The starting design was a 90-residue helical minibinder directed against the tail assembly chaperone of Arequatrovirus, or possibly one domain of it.

Target sequence: MASYSLDDIRAAADAKYSSTDITVDEKTTARLLNPLRLSKEKREELQGIQDRMDSEGVDQEALLAEAIMIVVDHPVKGKALLKAVAGDLAVLAQIFNTYIEGAQVGEASASAA

Starting binder sequence: SSILRSLLDSVFAKAIRLFREARRIRRRRRRREEDEEEAAEAEEEEESARLLAFLYFILFRVLARRLGDAVAGRQRYLIRKYRRAMRASQ

Here is the predicted structure of the unmutated complex.
């Protein structure tokens, strides 16, 4: 039976739990990590957003930007992505929707027109 | 209608589907307790579905607030679905 290296196991996880790559410009690609690839602390931060959505005075659009910063592979790239979005909620919402759709395991063949 | 309105309707449906999927996986997992490897994979699938449903729920709430959507019933329904899913994971 063949053994597996840590690199082989990482490659299998990457294939199963896909990240979403968003090209910001020629030099910058922001990688939004599949939720199951996040550390426990990051997953808890995501869940904490729900509690804060009910807080008085919260800017809910800023919470979407915060969610992006939680799931991005690098904070600098996340900031570049958000700067390029420039507060356009339609673009931000579509990015978030695309990320969620791409993170679903086993959903590619289930799409209906 | 606007792009945001169309997205709001779509996101509501997707959140419901994923909460239901997580519940379906949980029921399958409980019936197949004897296979430890299969149970671990099902646990990951359930966790993934719950997290993604939660992310759609966040998106829905932001869109509903921005559009001034009067469909408070849909928001209350999703809140109940989310709370049920979080209790079931305990």
């Amino acid at each position: 039976m063949a053994s597996y290296s840590l690199d082989d196991i990482r490659a299998a996880a990457d294939a199963k739990y896909s990240s979403t790559d968003i090209t910001v410009d020629e030099k910058t690609t922001a990688r939004l990590l599949n939720p199951l690839r996040l550390s426990k602390e990051k997953r808890e931060e995501l869940q904490g957003i729900q509690d804060r959505m009910d807080s008085e005075g919260v800017d809910q659009e800023a919470l979407l930007a915060e969610a992006i910063m939680i799931v991005v592979d690098h904070p600098v790239k996340g900031k570049a992505l958000l700067k390029a979005v420039a507060g356009d909620l339609a673009v931000l919402a579509q990015i978030f929707n695309t990320y969620i759709e791409g993170a679903q395991v086993g959903e590619a063949s289930a799409s209906a027109a | 209608s606007s792009i945001l309105r169309s997205l709001l309707d779509s996101v509501f449906a997707k959140a419901i589907r994923l909460f239901r999927e997580a519940r379906r996986i949980r029921r399958r997992r409980r019936r197949r307790e004897e296979d430890e490897e299969e149970a671990a994979e099902a646990e990951e699938e359930e966790e993934s579905a719950r997290l993604l449903a939660f992310l759609y729920f966040i998106l829905f709430r932001v869109l509903a607030r921005r559009l001034g959507d009067a469909v408070a019933g849909r928001q209350r329904y999703l809140i109940r679905k989310y709370r049920r899913a979080m209790r079931a994971s305990q």

The binder's second helix supplied most of the interface. Its Leu55, Ile58 and Leu59 lay on a largely nonpolar target surface that included Leu46, Met53, Leu64, Phe96 and Ile100, with salt bridges nearby. The first helix met target residues between Ala90 and Glu101, and the third touched Gln50. All structures described here, and all gains, losses and neutral effects, were computed rather than measured.

## Mutant 1: Leu59, Arg61 and Tyr82

Replacing leucine 59 with phenylalanine, arginine 61 with asparagine and tyrosine 82 with histidine rendered the binder far less potent in the prediction. No reliable complex emerged. Originally, Leu59 lay against target Leu64, Ala93, Phe96 and Asn97, Arg61 paired with target Asp54, and Tyr82 touched target Gln50. The loss could not be assigned to one replacement.

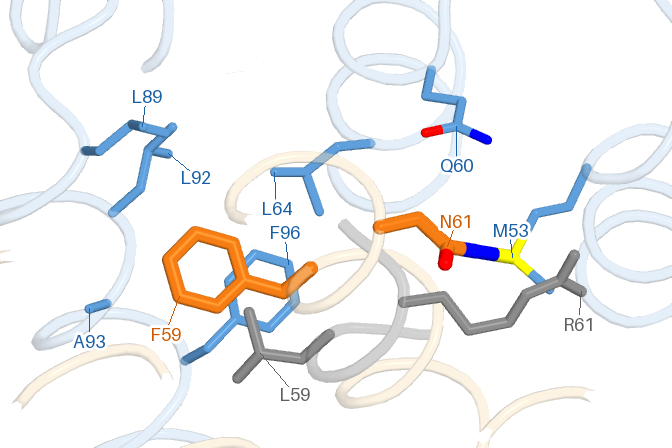
Leucine 59 to phenylalanine and arginine 61 to asparagine near target Met53, Leu64 and Phe96, with old side chains gray, new ones orange and target residues blue. These views use one predicted model apiece and draw its polar contacts as dashes; the description keeps to bonds found in a majority of the models.

## Mutant 2: Lys14

The change of lysine 14 to serine brought a predicted impairment. Lys14, in the first helix, had rested against target Glu101 and formed a salt bridge with it, whereas the short serine made no lasting contact. A distant bridge from binder Glu41 to target Lys16 also disappeared, so the cost may not have been purely local.

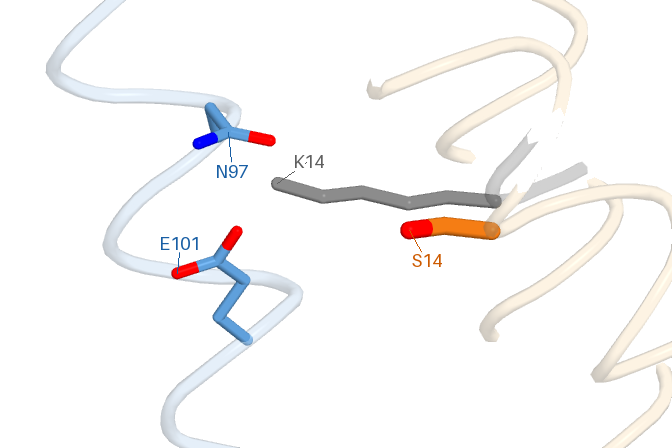
Lysine 14 to serine, with target Asn97 and Glu101.

## Mutant 3: Lys14, Leu59 and Arg65

Given lysine 14 to glutamate, leucine 59 to alanine and arginine 65 to tyrosine, the binder was expected to bind far worse. The model could not place it confidently. Charge repulsion from target Glu101, a cavity left by Leu59 and altered packing on target Gln60 were all possible causes.

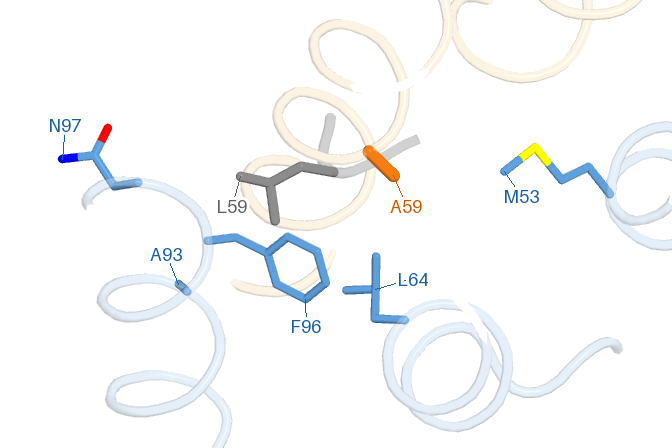
Leucine 59 to alanine, with target Leu64, Ala93 and Phe96.

## Mutant 4: Tyr56

According to the model, tyrosine 56 to arginine diminished binding. Arginine kept the tyrosine's contact with target Ile100 and added a salt bridge to Glu101 and a hydrogen bond to Gln104. These gains did not explain the result, although an aromatic ring may cover Ile100 better than a flexible, charged chain.

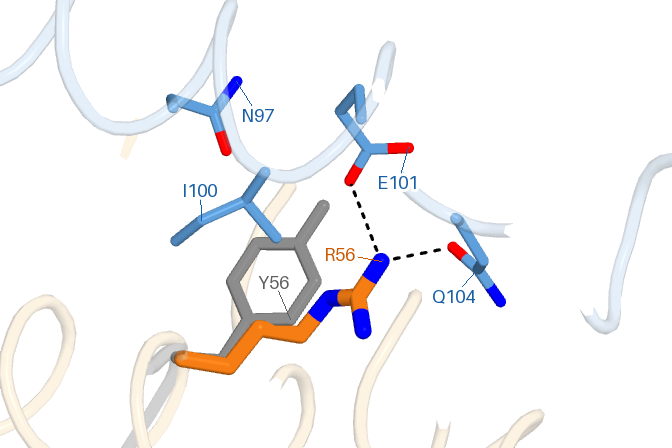
Tyrosine 56 to arginine, with target Ile100, Glu101 and Gln104.

## Mutant 5: Phe54

Once phenylalanine 54 was changed to leucine, the binder was predicted to grip more tightly, and this mutant became the running best. Both side chains touched target Leu46, Gln47 and Gln50. In the binder's third helix, Tyr82 left Gln50, while Arg83 and Arg87 formed salt bridges with target Asp54 and Asp51. The smaller leucine may have let the helices settle differently.

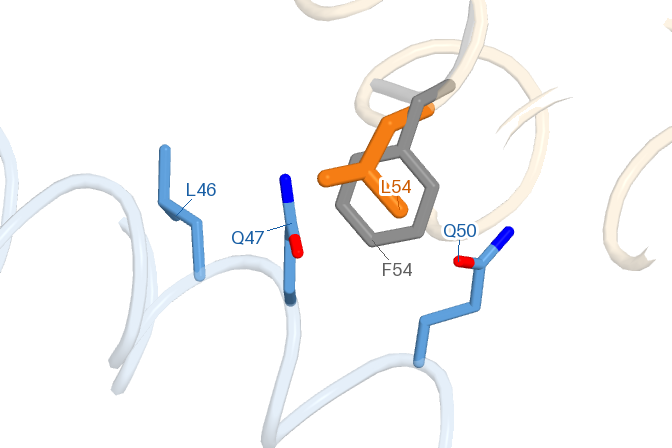
Phenylalanine 54 to leucine, with target Leu46, Gln47 and Gln50.

## Mutant 6: Glu45

Glutamate 45 to arginine left the binder's predicted potency about the same, and Glu45 was retained. Neither side chain held a steady contact with the target, which probably explained why reversing the charge mattered so little.

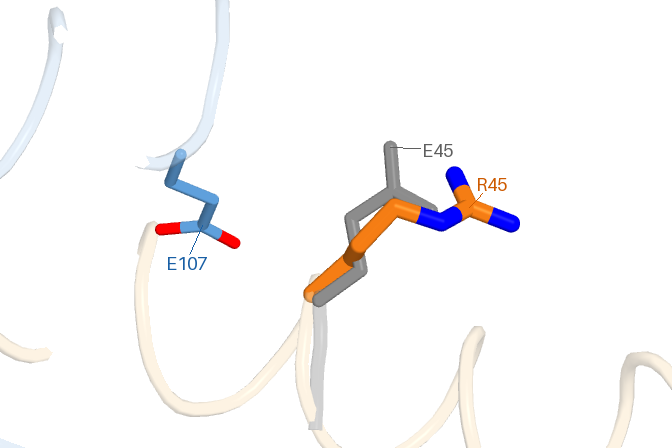
Glutamate 45 to arginine, with target Glu107.

## Mutant 7: Leu4

When leucine 4 was changed to glutamate, the computed result was weaker binding. Leu4 had nestled against target Leu89 and Ala90, but glutamate only grazed Ala90, and binder Arg66 lost its salt bridge with target Glu61. A carboxylate seemed ill suited to this nonpolar patch.

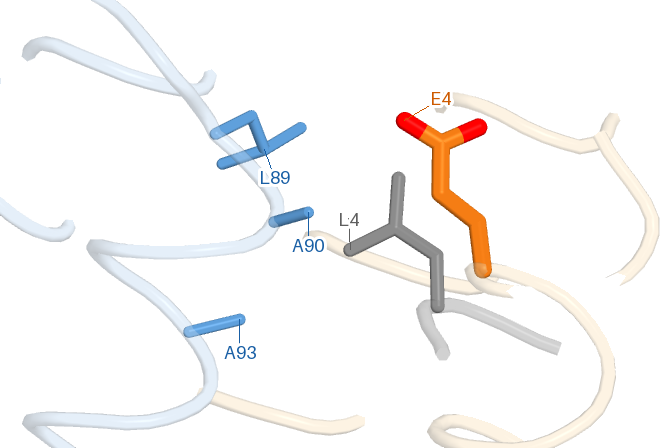
Leucine 4 to glutamate, with target Leu89 and Ala90.

## Mutant 8: Lys14

Given lysine 14 to serine, this time alongside Leu54, the binder was expected to bind better, and it became the running best. The bridge to target Glu101 was again lost. Elsewhere, binder Phe57 gained contact with target Gln50, Leu59 reached target Ile100, and Arg65 hydrogen-bonded to the backbone of target Met53, although Leu52 lost some packing. The contrast with mutant 2 suggested that the effect depended on how the rest of the interface adjusted.

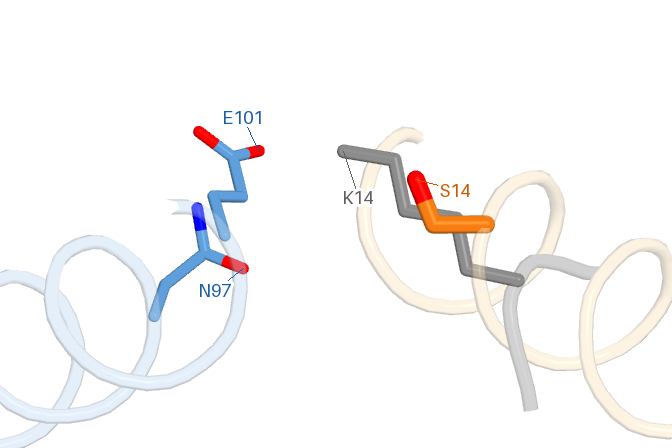
Lysine 14 to serine, with target Asn97 and Glu101.

## Mutant 9: Arg61

The model indicated that arginine 61 to valine greatly diminished binding. Valine still touched target Met53 but could not pair with Asp54, and a new bridge from binder Arg83 to that aspartate did not compensate. Both length and positive charge appeared useful at position 61.

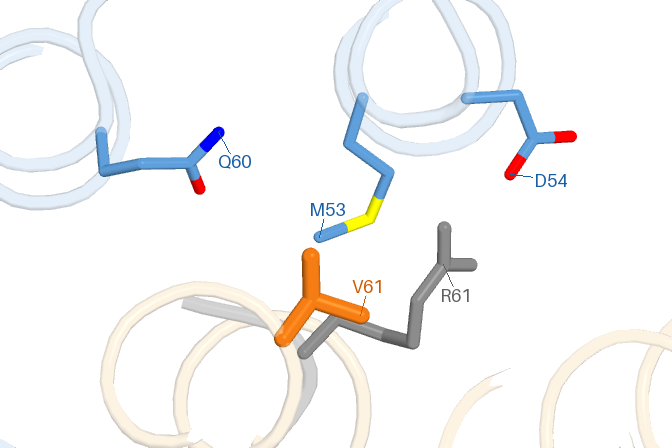
Arginine 61 to valine, with target Met53 and Asp54.

## Mutant 10: Arg65

With arginine 65 changed to glycine, the predicted grip roughly matched that of the running best, which kept its arginine. Glycine gave up the hydrogen bond to the target's Met53 backbone and scarcely reached Gln60, so these contacts apparently contributed little.

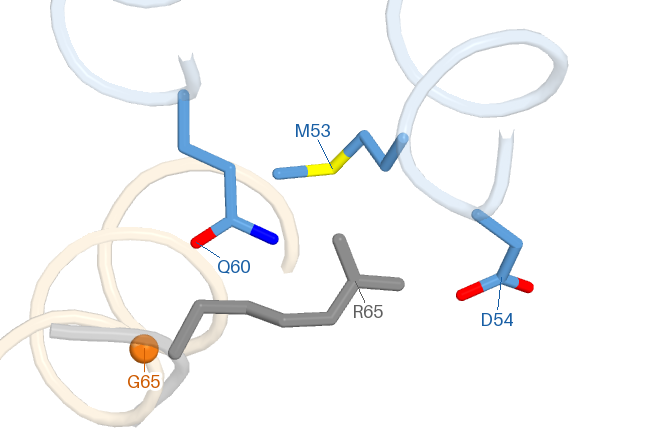
Arginine 65 to glycine, with target Met53 and Gln60.

## Mutant 11: Glu21, Leu54 and Tyr56

Glutamate 21 to phenylalanine, leucine 54 to valine and tyrosine 56 to arginine together rendered the binder far less potent in the model. Phe21 made new contact with target Gly106 and Glu107, Val54 stayed on target Leu46 and Gln50, and Arg56 again paired with target Glu101. Binder Leu59, however, lost touch with target Leu64. Arg56 had been unfavorable alone, but its share of this larger loss was unknown.

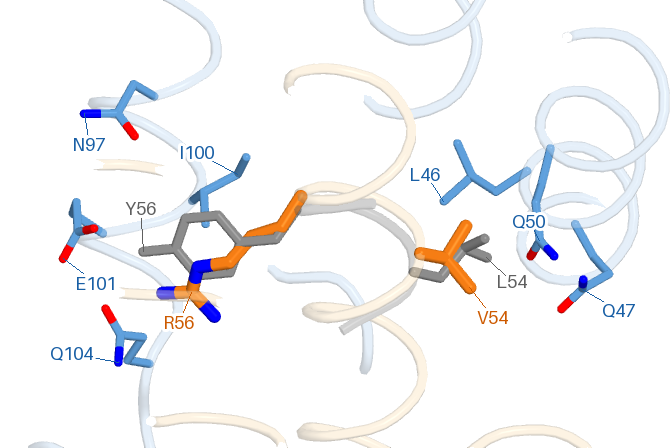
Tyrosine 56 to arginine and leucine 54 to valine, with target Leu46, Gln50, Ile100 and Glu101.

## Mutant 12: Val11

The change of valine 11 to aspartate brought a severe predicted impairment, with no dependable binding position. Val11 had only brushed target Asn97, so its contacts offered little explanation. Aspartate may instead have disturbed the first helix or its packing within the binder.

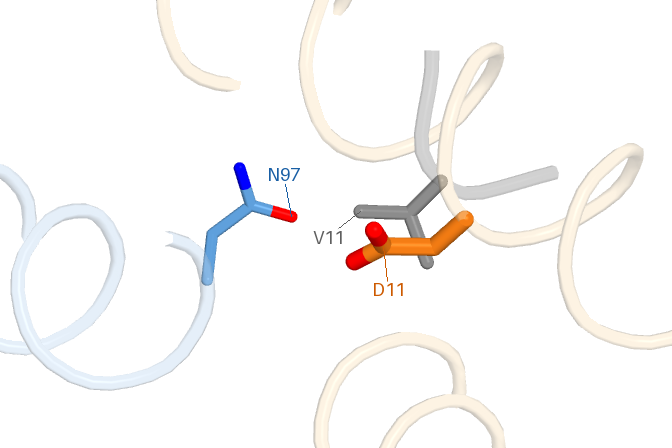
Valine 11 to aspartate, with target Asn97.

## Mutant 13: Leu59

Given leucine 59 to isoleucine, the binder was expected to bind far worse. No confident complex was found. Leu59 had fitted among target Leu64, Ala93, Phe96, Asn97 and Ile100. Isoleucine is the same size but branches closer to the backbone, so the site probably selected for shape. The earlier mutants carrying phenylalanine or alanine here were consistent with this reading.

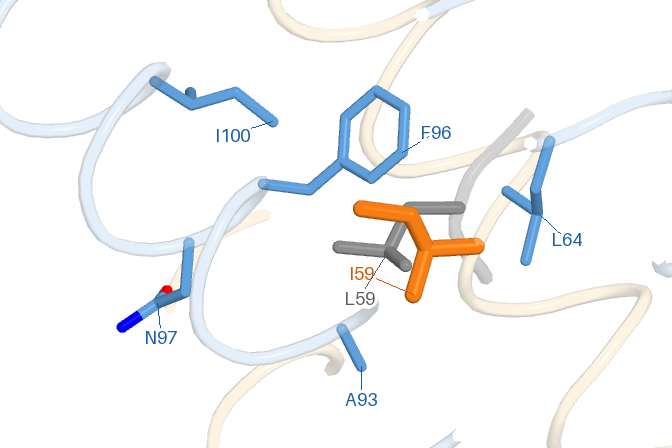
Leucine 59 to isoleucine, with target Leu64, Ala93, Phe96 and Ile100.

## Mutant 14: Leu51

By the model's estimate, leucine 51 to valine had little effect on binding, and it was not carried forward. Valine preserved the contacts with target Pro35 and Arg43, and the neighboring binder Leu52 regained Pro35. This site seemed to accept a smaller nonpolar group.

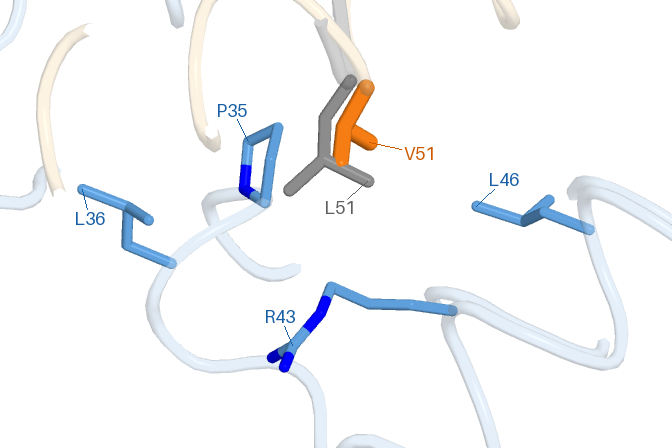
Leucine 51 to valine, with target Pro35 and Arg43.

## Mutant 15: Ser48, Phe57 and Val62

Once serine 48 to phenylalanine, phenylalanine 57 to tyrosine and valine 62 to alanine were introduced, the predicted grip tightened, giving a new running best. Ser48 had touched only target Leu36, whereas Phe48 also covered Pro35 and Glu107. Tyr57 stayed on target Gln50 and added a hydrogen bond to Asp54. Ala62 gave up target Gln60 and Leu63 but kept Leu64, which binder Ile58 now reached too. Any of the three could have contributed.

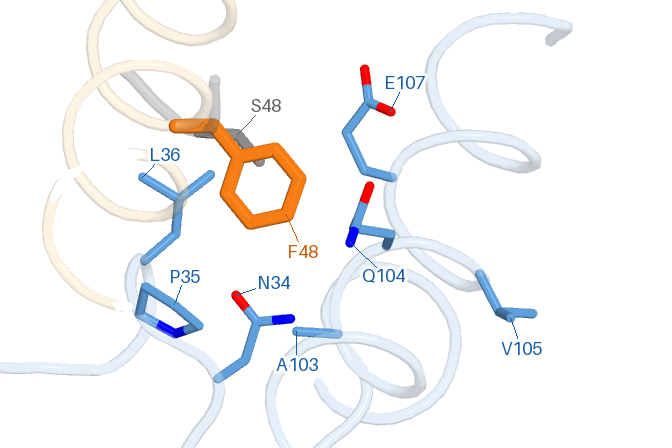
Serine 48 to phenylalanine, with target Pro35, Leu36 and Glu107.

## Mutant 16: Leu52

Leucine 52 to lysine lowered the binder's predicted potency. Leu52 had rested on target Gln104, while lysine lay against Ile100 and hydrogen-bonded to the backbone of Ile100 and Ala103. Binder Tyr56 lost its bond to Gln104. The new bonds may not have repaid the cost of partly removing a charged group from water.

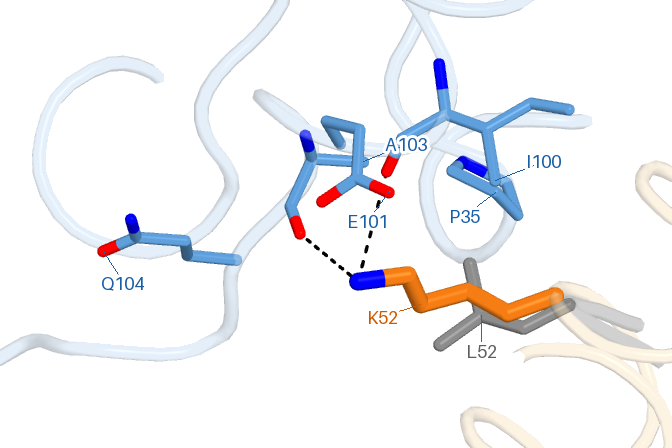
Leucine 52 to lysine, with target Ile100, Ala103 and Gln104.

## Mutant 17: Arg83

Changing arginine 83 to lysine had no net effect on computed binding, and Arg83 remained. Both residues formed a salt bridge from the third helix to target Asp54, suggesting that either positive group would serve.

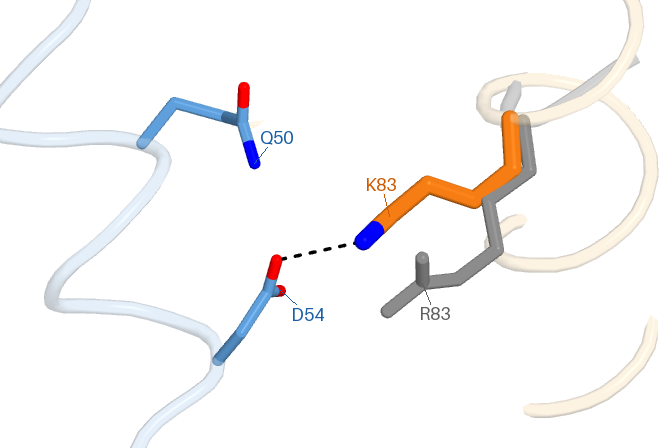
Arginine 83 to lysine, with target Gln50 and Asp54.

## Mutant 18: Ser14, Leu51 and Leu55

Given serine 14 to aspartate, leucine 51 to arginine and leucine 55 to isoleucine, the binder was expected to bind far worse. Its placement became uncertain. Asp14 and Arg51 could each have met a like charge, at target Glu101 and Arg43 respectively. Ile55 could have fitted poorly where leucine had touched target Pro35, Leu46, Phe96, Tyr99 and Ile100. These possibilities were not separated.

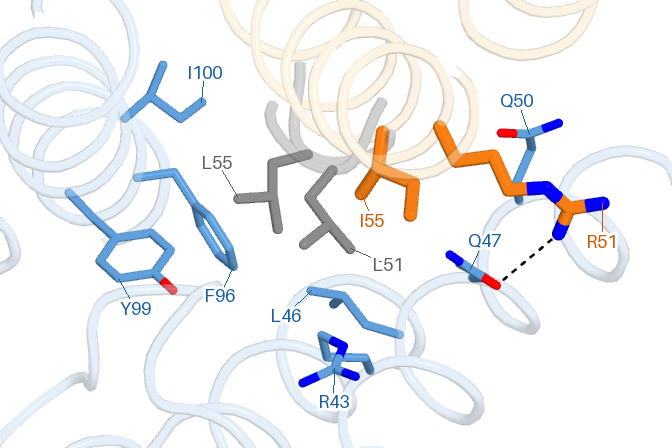
Leucine 55 to isoleucine and leucine 51 to arginine, with target Arg43, Leu46, Phe96 and Ile100.

## The final design

Mutant 15 was the best overall, with a confidently modelled interface and far better predicted binding than the start. It carried Ser14, Phe48, Leu54, Tyr57 and Ala62.

Final binder sequence: SSILRSLLDSVFASAIRLFREARRIRRRRRRREEDEEEAAEAEEEEEFARLLALLYYILFRALARRLGDAVAGRQRYLIRKYRRAMRASQ

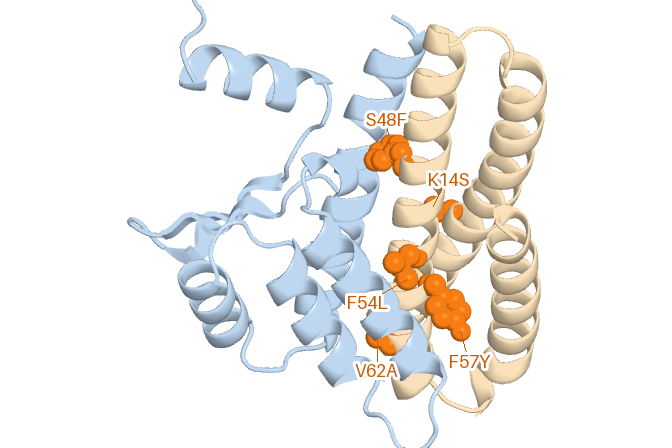
The final complex, with the target pale blue, the binder pale orange and side chains that differ from the start as orange spheres.

The predictions favored a nonpolar core of binder Leu55, Ile58 and Leu59 on the target surface formed by Leu46, Met53, Leu64, Phe96 and Ile100, with leucine's particular shape at position 59. Around it they favored leucine at 4, 52 and 54, tyrosine at 56, and leucine or valine at 51. Phe48, Tyr57 and Ala62 were favored as a set. The main polar requirement was Arg61 opposite target Asp54, accompanied by arginine or lysine at 83. Positions 45 and 65 tolerated the replacements tried, and the preference at 14 depended on context.

The predictions argued against reshaping Leu59, shortening Arg61, and introducing charge at binder positions 4, 11, 52 or 56, even where it offered a new salt bridge or hydrogen bond.